The target is a protein translocase subunit from Fungi incertae sedis, possibly a single domain of it.

Target sequence: MDTFLKECREFIIPEIMDAVLHTDSETLHEWCSEATYNVLTAGFQDQVAQGLVSDCKILELRNLDLVSAKVLENDIPVLIISFNTQEITVFRNRLTREVVYGKEDAIEEVTYACVMTITPENLSNPLTRGVRVMDMAKHNSRAYI

Starting antibody Fv, numbered sequentially along each chain: VH: QVQLVQSGAEVKKPGASVKVSCKASGYDFNIFEIHWVRQAPGQGLEYMGWIYPLNGDTNYAQKFQGRVTMTRDTSISTVYMEVRRLRSDDTAVYYCATHFLHEDVWGQGTLVTVSS VL: DIVMTQSPSSLSASVGDRVTITCRASQNVSNKLHWYQHEPGKAPKLLIYAAKLLQGGVTSRFSGSGSGTDFTLTISTLQPEDFATYYCLQSFGSTGTFGGGTKVDIK

Here is the predicted structure of the unmutated complex.
Amino acid sequence: MDTFLKECREFIIPEIMDAVLHTDSETLHEWCSEATYNVLTAGFQDQVAQGLVSDCKILELRNLDLVSAKVLENDIPVLIISFNTQEITVFRNRLTREVVYGKEDAIEEVTYACVMTITPENLSNPLTRGVRVMDMAKHNSRAYI
Amino acid sequence: QVQLVQSGAEVKKPGASVKVSCKASGYDFNIFEIHWVRQAPGQGLEYMGWIYPLNGDTNYAQKFQGRVTMTRDTSISTVYMEVRRLRSDDTAVYYCATHFLHEDVWGQGTLVTVSS
Amino acid sequence: DIVMTQSPSSLSASVGDRVTITCRASQNVSNKLHWYQHEPGKAPKLLIYAAKLLQGGVTSRFSGSGSGTDFTLTISTLQPEDFATYYCLQSFGSTGTFGGGTKVDIK
């Protein structure tokens, strides 16, 4: 359990968050269920169509904890992970580089819930090693002062 | 499997308060926002606010600021929504709702009637 | 709060018709626009989320389009069970806002 949480903190969550920031749909497709993939990637084409580029940053990831662990009837575990980030949200015009959304100096503390499973069918995948993200949601909090 | 079960119907007089409960089962209550929505007779849906049970954070729509309070009791997987200084136009069905594993989950609704 | 202007407020259509319903936001809400179906006496039902994504278990007769401020729900071939009121909801702001609703009467 502690080894899995360490891997979540050091590899799994950073990998997924980085893929979102860099519009890396291929990596997200490897990690996520179809529904989660569709939600996370829904805005990528709209960003391109509006001429936007992401300059968002994850400054820190903290307080990663296991909130729940359950075993389904087929012996498949469902794990719910919570964590906090400090984030800056900025979207720029691709050509002018002007900020269109967000503020470059506003640090927000964000709380995430991430639902994961481990499937025997994916154990051979060298990237995910059986892990699949079934849901990821963020919850707004007040801007960091 | 995942359910939100609300408290029963209430009849109140103008000026009173009402507190509606919403009990979650079948999932981990603390980690997803619980939203409150109402519908008055012959009217549309109206968003009231949300509570995040893990830390107790809330946000209320402007119309309800100062009259609505949302709280939680994590030991019994329950959130509460209280409306104070009730008026006749607060007569409505009140719903709690959440999203879990991309599923849209709603309580059954609670009719609150405010009448003289 | 972000204002959602939904139109029309009501419409009548025959089984088999193509129906379109629109919502306009008072500011850019990105793709944080969702569509619900509501029948009196039942809880609302999510149809479309993130402007264009079909909720699981929802018939493909429903589709959504738009981004930013202007959004459309389309029912490609109206069926008797589609008699209901439809609402858009934005989730971009710190709290959500419903549109005023569109009642769809069959014939």

All structures and binding effects described here were predicted by a model, and none is an experimental result.

## Mutant 1

Heavy-chain L101→K and H102→G, both in CDR-H3, scored far below the starting design. L101 had packed against target V115 and M134. H102 had rested on target A35, T36, V39 and D135, with hydrogen bonds to T36, M134 and D135. No reliable pose emerged, plausibly because a charge met a hydrophobic patch while glycine removed an anchoring side chain.

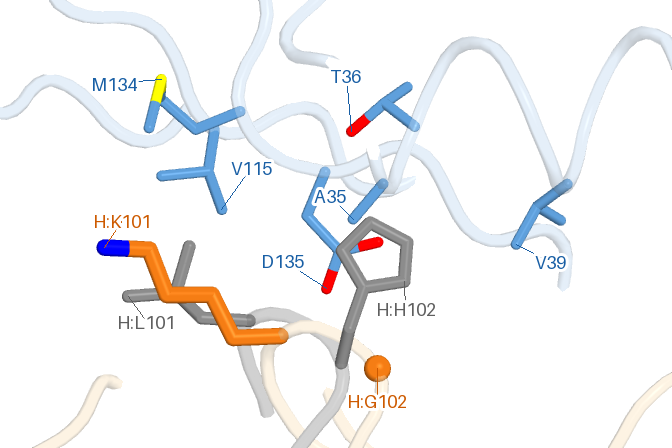
Heavy-chain L101→K and H102→G are overlaid on the earlier pose near target T36, V115 and M134, with old side chains gray, new ones orange and target residues blue. Each close-up shows one of several predicted models, with close polar atoms joined by dashes; the text goes by what most predictions agree on, which may be fewer bonds.

## Mutant 2

Computed binding fell sharply with heavy-chain F32→I in CDR-H1 and H102→Y. F32 had lain against target A137, and the model could not place the mutant with confidence. Isoleucine may have covered that small residue poorly, or tyrosine may have been too long for the histidine's site.

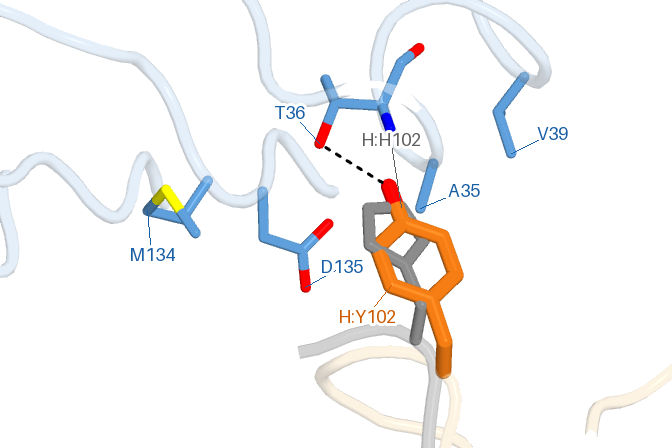
Heavy-chain H102→Y is shown with target A35, T36, V39, M134 and D135.

## Mutant 3

Heavy-chain E33→Y in CDR-H1 with light-chain K52→N in CDR-L2 was far inferior by the score. E33 had hydrogen-bonded to target H139, and K52 had formed a salt bridge with target D46. The pose became uncertain, perhaps because both charged partners were removed at once.

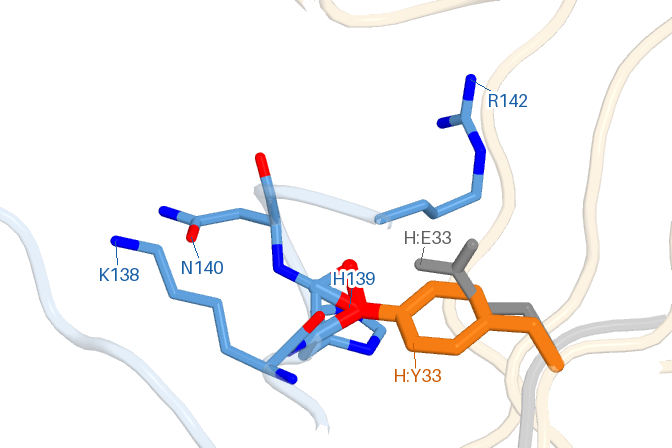
Heavy-chain E33→Y is shown near target K138, H139 and N140.

## Mutant 4

Light-chain N28→M in CDR-L1 and Y49→F in the framework scored about level with the starting design, which remained the current lead. Methionine gave up the hydrogen bond and packing with target Y101, while phenylalanine still lay against target V39. Heavy-chain H102 also lost its backbone hydrogen bond to target D135. These bonds and the tyrosine hydroxyl appeared dispensable.

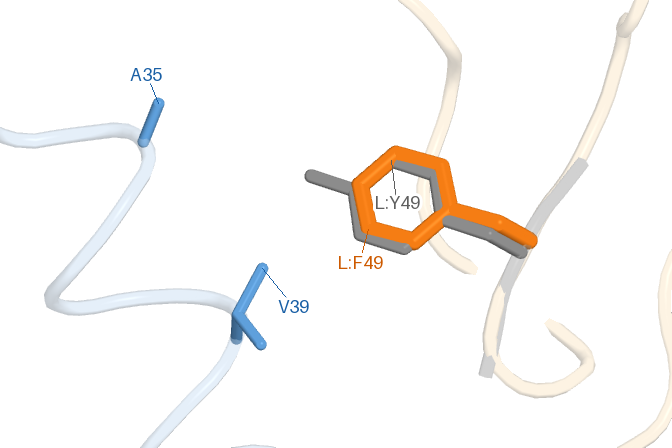
Light-chain Y49→F is shown beside target A35 and V39.

## Mutant 5

With heavy-chain E33→D and, in CDR-H2, Y52→D, the Fv was much less likely to bind, by the model. Both original residues had touched target H139, and Y52 had also covered target T111. No dependable pose was found. The shorter acid may have fallen short of H139, and losing the ring probably cost packing.

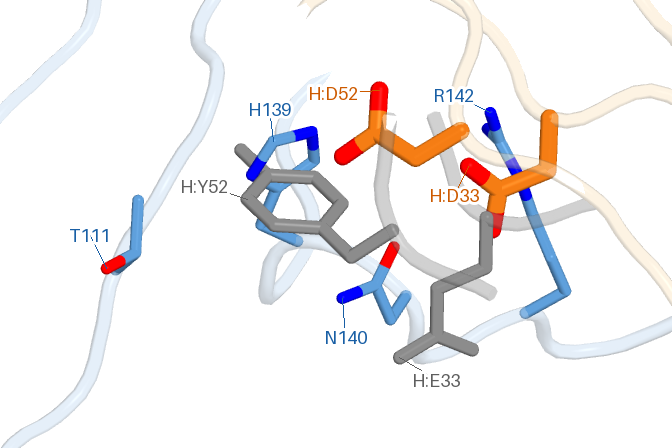
Heavy-chain Y52→D and E33→D are shown near target T111 and H139.

## Mutant 6

Pairing heavy-chain H102→N with light-chain N28→S sent computed binding steeply down and left the pose unresolved. Asparagine can hydrogen-bond but lacks the ring that had packed against the target's A35–V39 helix. Since light-chain N28 had been replaced harmlessly in mutant 4, the histidine was the likelier loss.

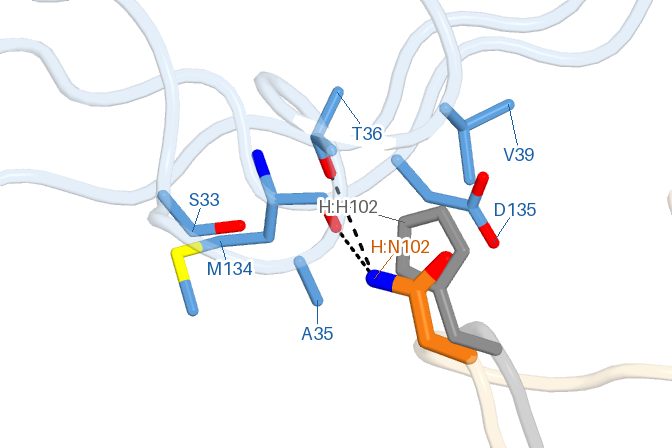
Heavy-chain H102→N is shown with target A35, T36, V39 and D135.

## Mutant 7

Heavy-chain Y27→L in CDR-H1 and Y52→F scored above the starting design, and the pair became the current lead. Position 27 only grazed target K70 before and after. F52 kept the packing on target T111 and H139, suggesting that the ring mattered more than its hydroxyl.

Heavy-chain I31 traded target I80 for S82, and heavy-chain H102 exchanged its backbone bond to target D135 for a hydrogen bond to the target T36 backbone. Neither mutation could be credited alone.

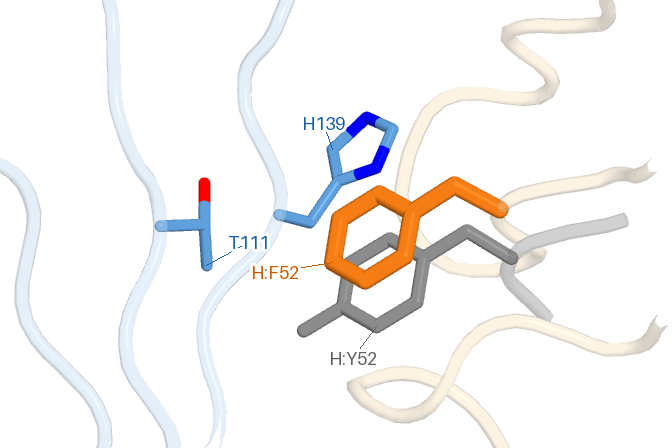
Heavy-chain Y52→F is shown against target T111 and H139.

## Mutant 8

The combination of heavy-chain L101→Y with light-chain N28→Q and Y49→H was far inferior to the current lead by the score. The tyrosine kept target V115 and the backbone bond to D135, but exchanged M134 for V78. Light-chain H49 scarcely reached target V39, and light-chain 28 stayed marginal. CDR-H1 lost contacts with target V67, S82 and A113 while regaining I80, so the bulkier tyrosine may have unsettled the neighboring packing.

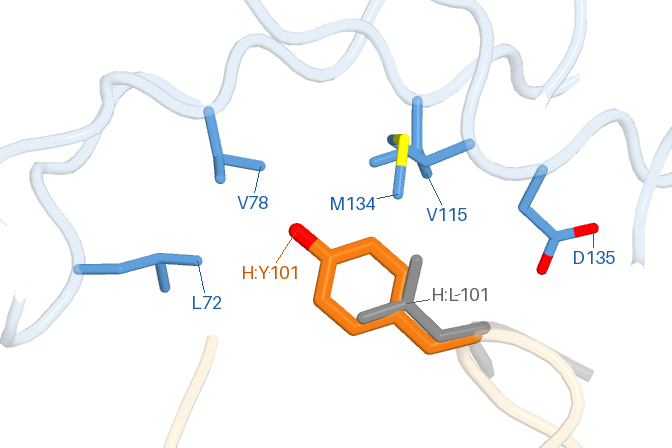
Heavy-chain L101→Y is shown among target L72, V78, V115 and M134.

## Mutant 9

Heavy-chain D28→R and F32→M, both in CDR-H1, scored far below the current lead. D28 had packed on target V67, and F32 on target A113 and A137. The model gave no trustworthy pose. Arginine may have been unwelcome near target K70, and flexible methionine may have been a poor substitute for a flat ring over two alanines.

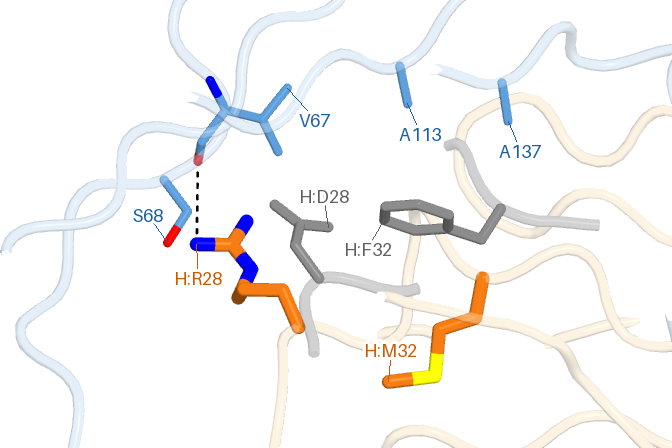
Heavy-chain D28→R and F32→M are shown with target V67, S68, A113 and A137.

## Mutant 10

Heavy-chain F52→D and D57→N in CDR-H2, with light-chain S94→P in CDR-L3, made the Fv far less likely to bind, by the model. The pose shifted, and D52 left target T111 to hydrogen-bond with H139 and N140. Heavy-chain 57 lost its bond to target S141, heavy-chain E33 lost its bond to H139, and light-chain 94 lost a faint touch on target R142. The new polar contacts apparently did not replace the ring's packing.

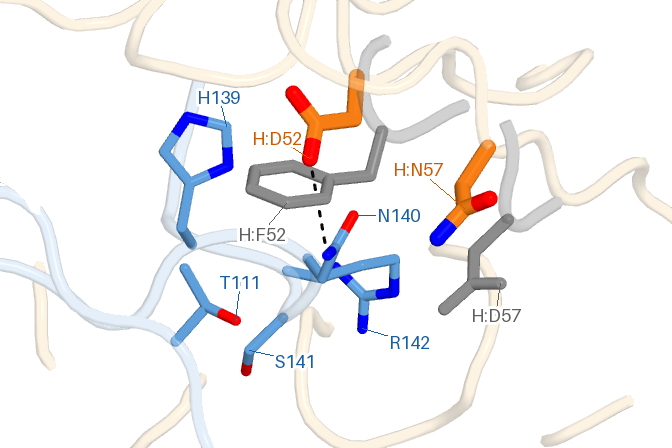
Heavy-chain F52→D and D57→N are shown near target T111, H139, N140 and S141.

## Mutant 11

Computed binding went up with heavy-chain I31→L in CDR-H1 and light-chain N31→W in CDR-L1, and both were carried forward. Leucine kept the same target partners, V67, S82 and A113. Where asparagine had only brushed the target helix, tryptophan packed on A42 and G43, whose small size leaves room for a broad ring. That added surface was a plausible, though unisolated, source of the gain.

Elsewhere, heavy-chain D28 gained target I80, while light-chain L53 and F92 lost target V39 and Y101, respectively.

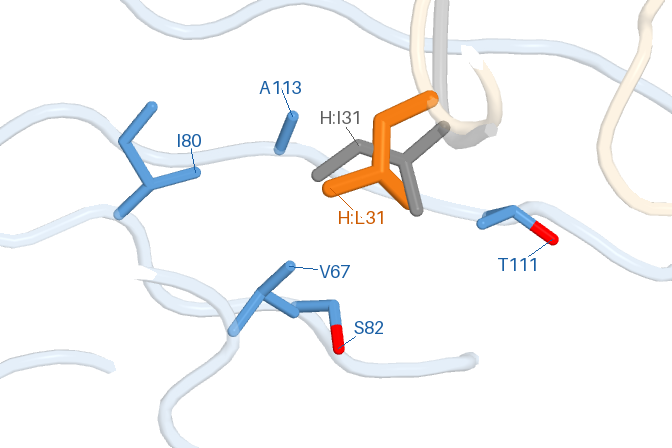
Heavy-chain I31→L is shown among target V67, I80, S82 and A113.

## Mutant 12

A mutant carrying heavy-chain E33→R and L101→Y plus light-chain K52→R scored far below the current lead. The contacts did not explain the drop. R33 still hydrogen-bonded to target H139, the tyrosine kept target V115, M134 and D135, and light-chain 52 still only skimmed target Q45. Charge reversal or crowding by the tyrosine remained possible causes.

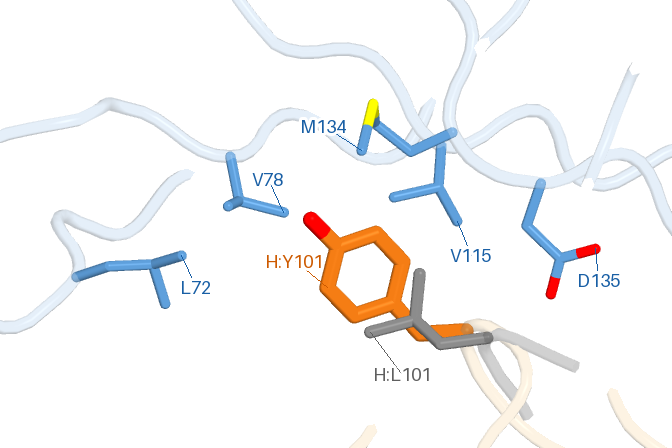
Heavy-chain L101→Y is shown with target V115, M134 and D135.

## Mutant 13

Heavy-chain N55→D in CDR-H2, together with light-chain S30→R in CDR-L1 and Y49→P, was superior by the score and became the current lead. Serine had made no lasting contact, whereas arginine formed a salt bridge with target D46 and packed against target Y101. Heavy-chain 55 lost its hydrogen bond to target S141. Light-chain P49 let go of target V39, which light-chain L53 picked up again. The arginine's charge and reach offered the likeliest explanation, although it was not tested alone.

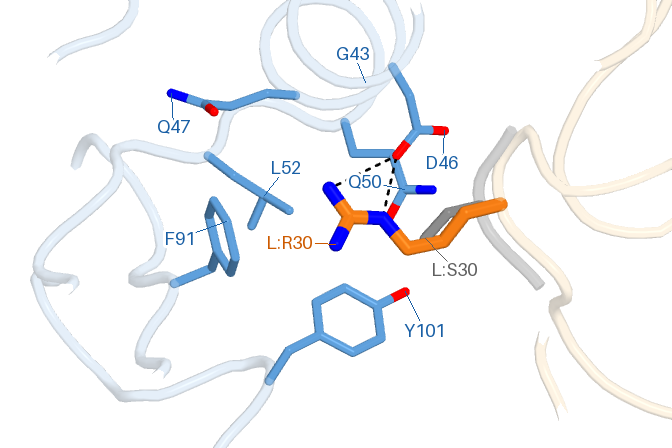
Light-chain S30→R is shown near target D46, Q50 and Y101.

## Mutant 14

Heavy-chain L27→Q and L31→K lowered computed binding drastically. L27 had hardly touched target K70, but L31 had sat on target V67, S82 and A113. No convincing pose remained, probably because lysine brought a charge into this mostly nonpolar patch, though glutamine might also have disturbed the loop.

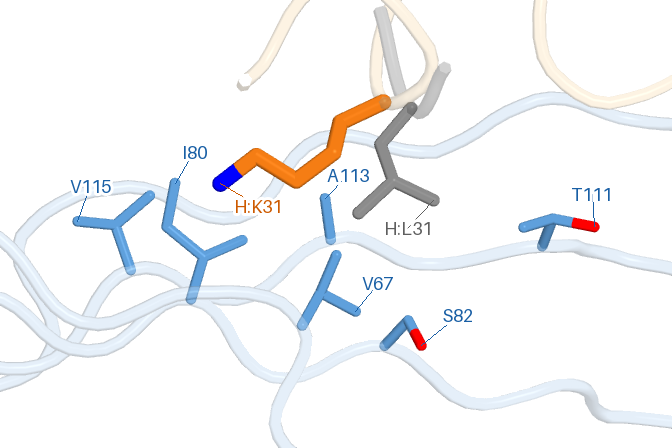
Heavy-chain L31→K is overlaid on the earlier pose among target V67, I80, S82 and A113.

## Mutant 15

By the model, heavy-chain D28→F and F52→Q with light-chain L53→H in CDR-L2 left the Fv much less likely to bind. F28 moved off target V67 to lie on S68, K70 and I80. Q52 hydrogen-bonded to target H139 but lost T111, and H53 gave up firm packing on target N38 and V39.

The pose shifted toward target Y144 and I145, and heavy-chain L31, F32 and E33 each lost an interaction. The new contacts seemed to reflect a displaced, poorer fit.

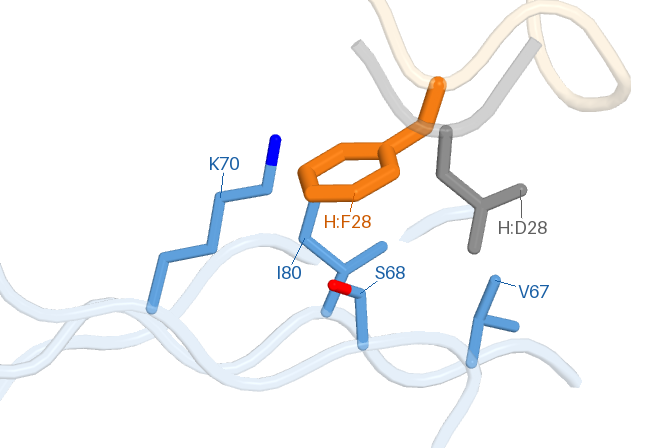
Heavy-chain D28→F is shown with target V67, S68, K70 and I80.

## Mutant 16

Heavy-chain H102→F with light-chain R30→N was far inferior to the current lead by the score. Phenylalanine preserved the packing on target A35, T36, V39 and D135, but could not make histidine's hydrogen bonds to T36 and M134. Asparagine lost the salt bridge to target D46 and the packing on target Y101, and light-chain W31 also slipped off D46. Lost polar interactions at either site could have accounted for the fall.

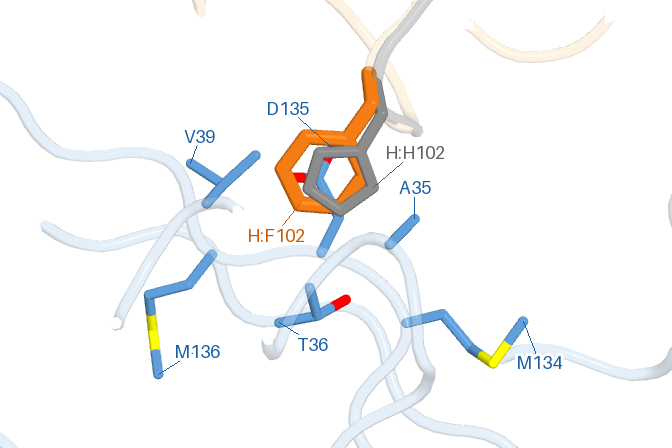
Heavy-chain H102→F is shown with target A35, T36, V39, M134 and D135.

## Final design and target preferences

Mutant 13 was the best design overall, scoring far above the start with a confidently predicted interface. It carried heavy-chain Y27→L, I31→L, Y52→F and N55→D, and light-chain S30→R, N31→W and Y49→P.

Final sequence: VH: QVQLVQSGAEVKKPGASVKVSCKASGLDFNLFEIHWVRQAPGQGLEYMGWIFPLDGDTNYAQKFQGRVTMTRDTSISTVYMEVRRLRSDDTAVYYCATHFLHEDVWGQGTLVTVSS VL: DIVMTQSPSSLSASVGDRVTITCRASQNVRWKLHWYQHEPGKAPKLLIPAAKLLQGGVTSRFSGSGSGTDFTLTISTLQPEDFATYYCLQSFGSTGTFGGGTKVDIK

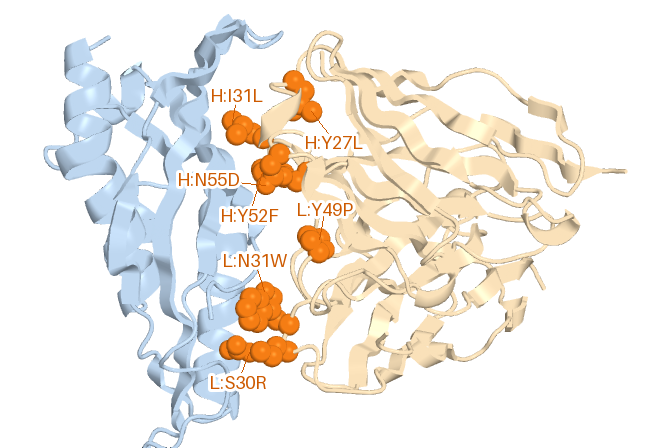
The final complex is shown with the target pale blue, the binder pale orange and the side chains that differ from the start as orange spheres.

On the target's strands, the predictions favored aliphatic side chains at heavy-chain 31, against V67, S82 and A113, and at heavy-chain 101, against V115 and M134. They favored aromatic rings at heavy-chain 32, over A113 and A137, and at heavy-chain 52, over T111 and H139, with heavy-chain E33 bonding to H139. Heavy-chain 102 was best left as histidine, which combined ring packing with hydrogen bonds between helix and strand.

Along the target helix, the predictions favored light-chain tryptophan at 31 over A42 and G43, arginine at 30 beside D46, and leucine at 53 on N38 and V39. Light-chain 28 and 49 appeared more tolerant.

Because mutations always came in groups, these preferences were inferences. The predictions argued against lysine at heavy-chain 31 or 101, tyrosine at heavy-chain 101, polar replacements for the heavy-chain 52 ring, and each substitution tried at heavy-chain D28, F32, E33 or H102.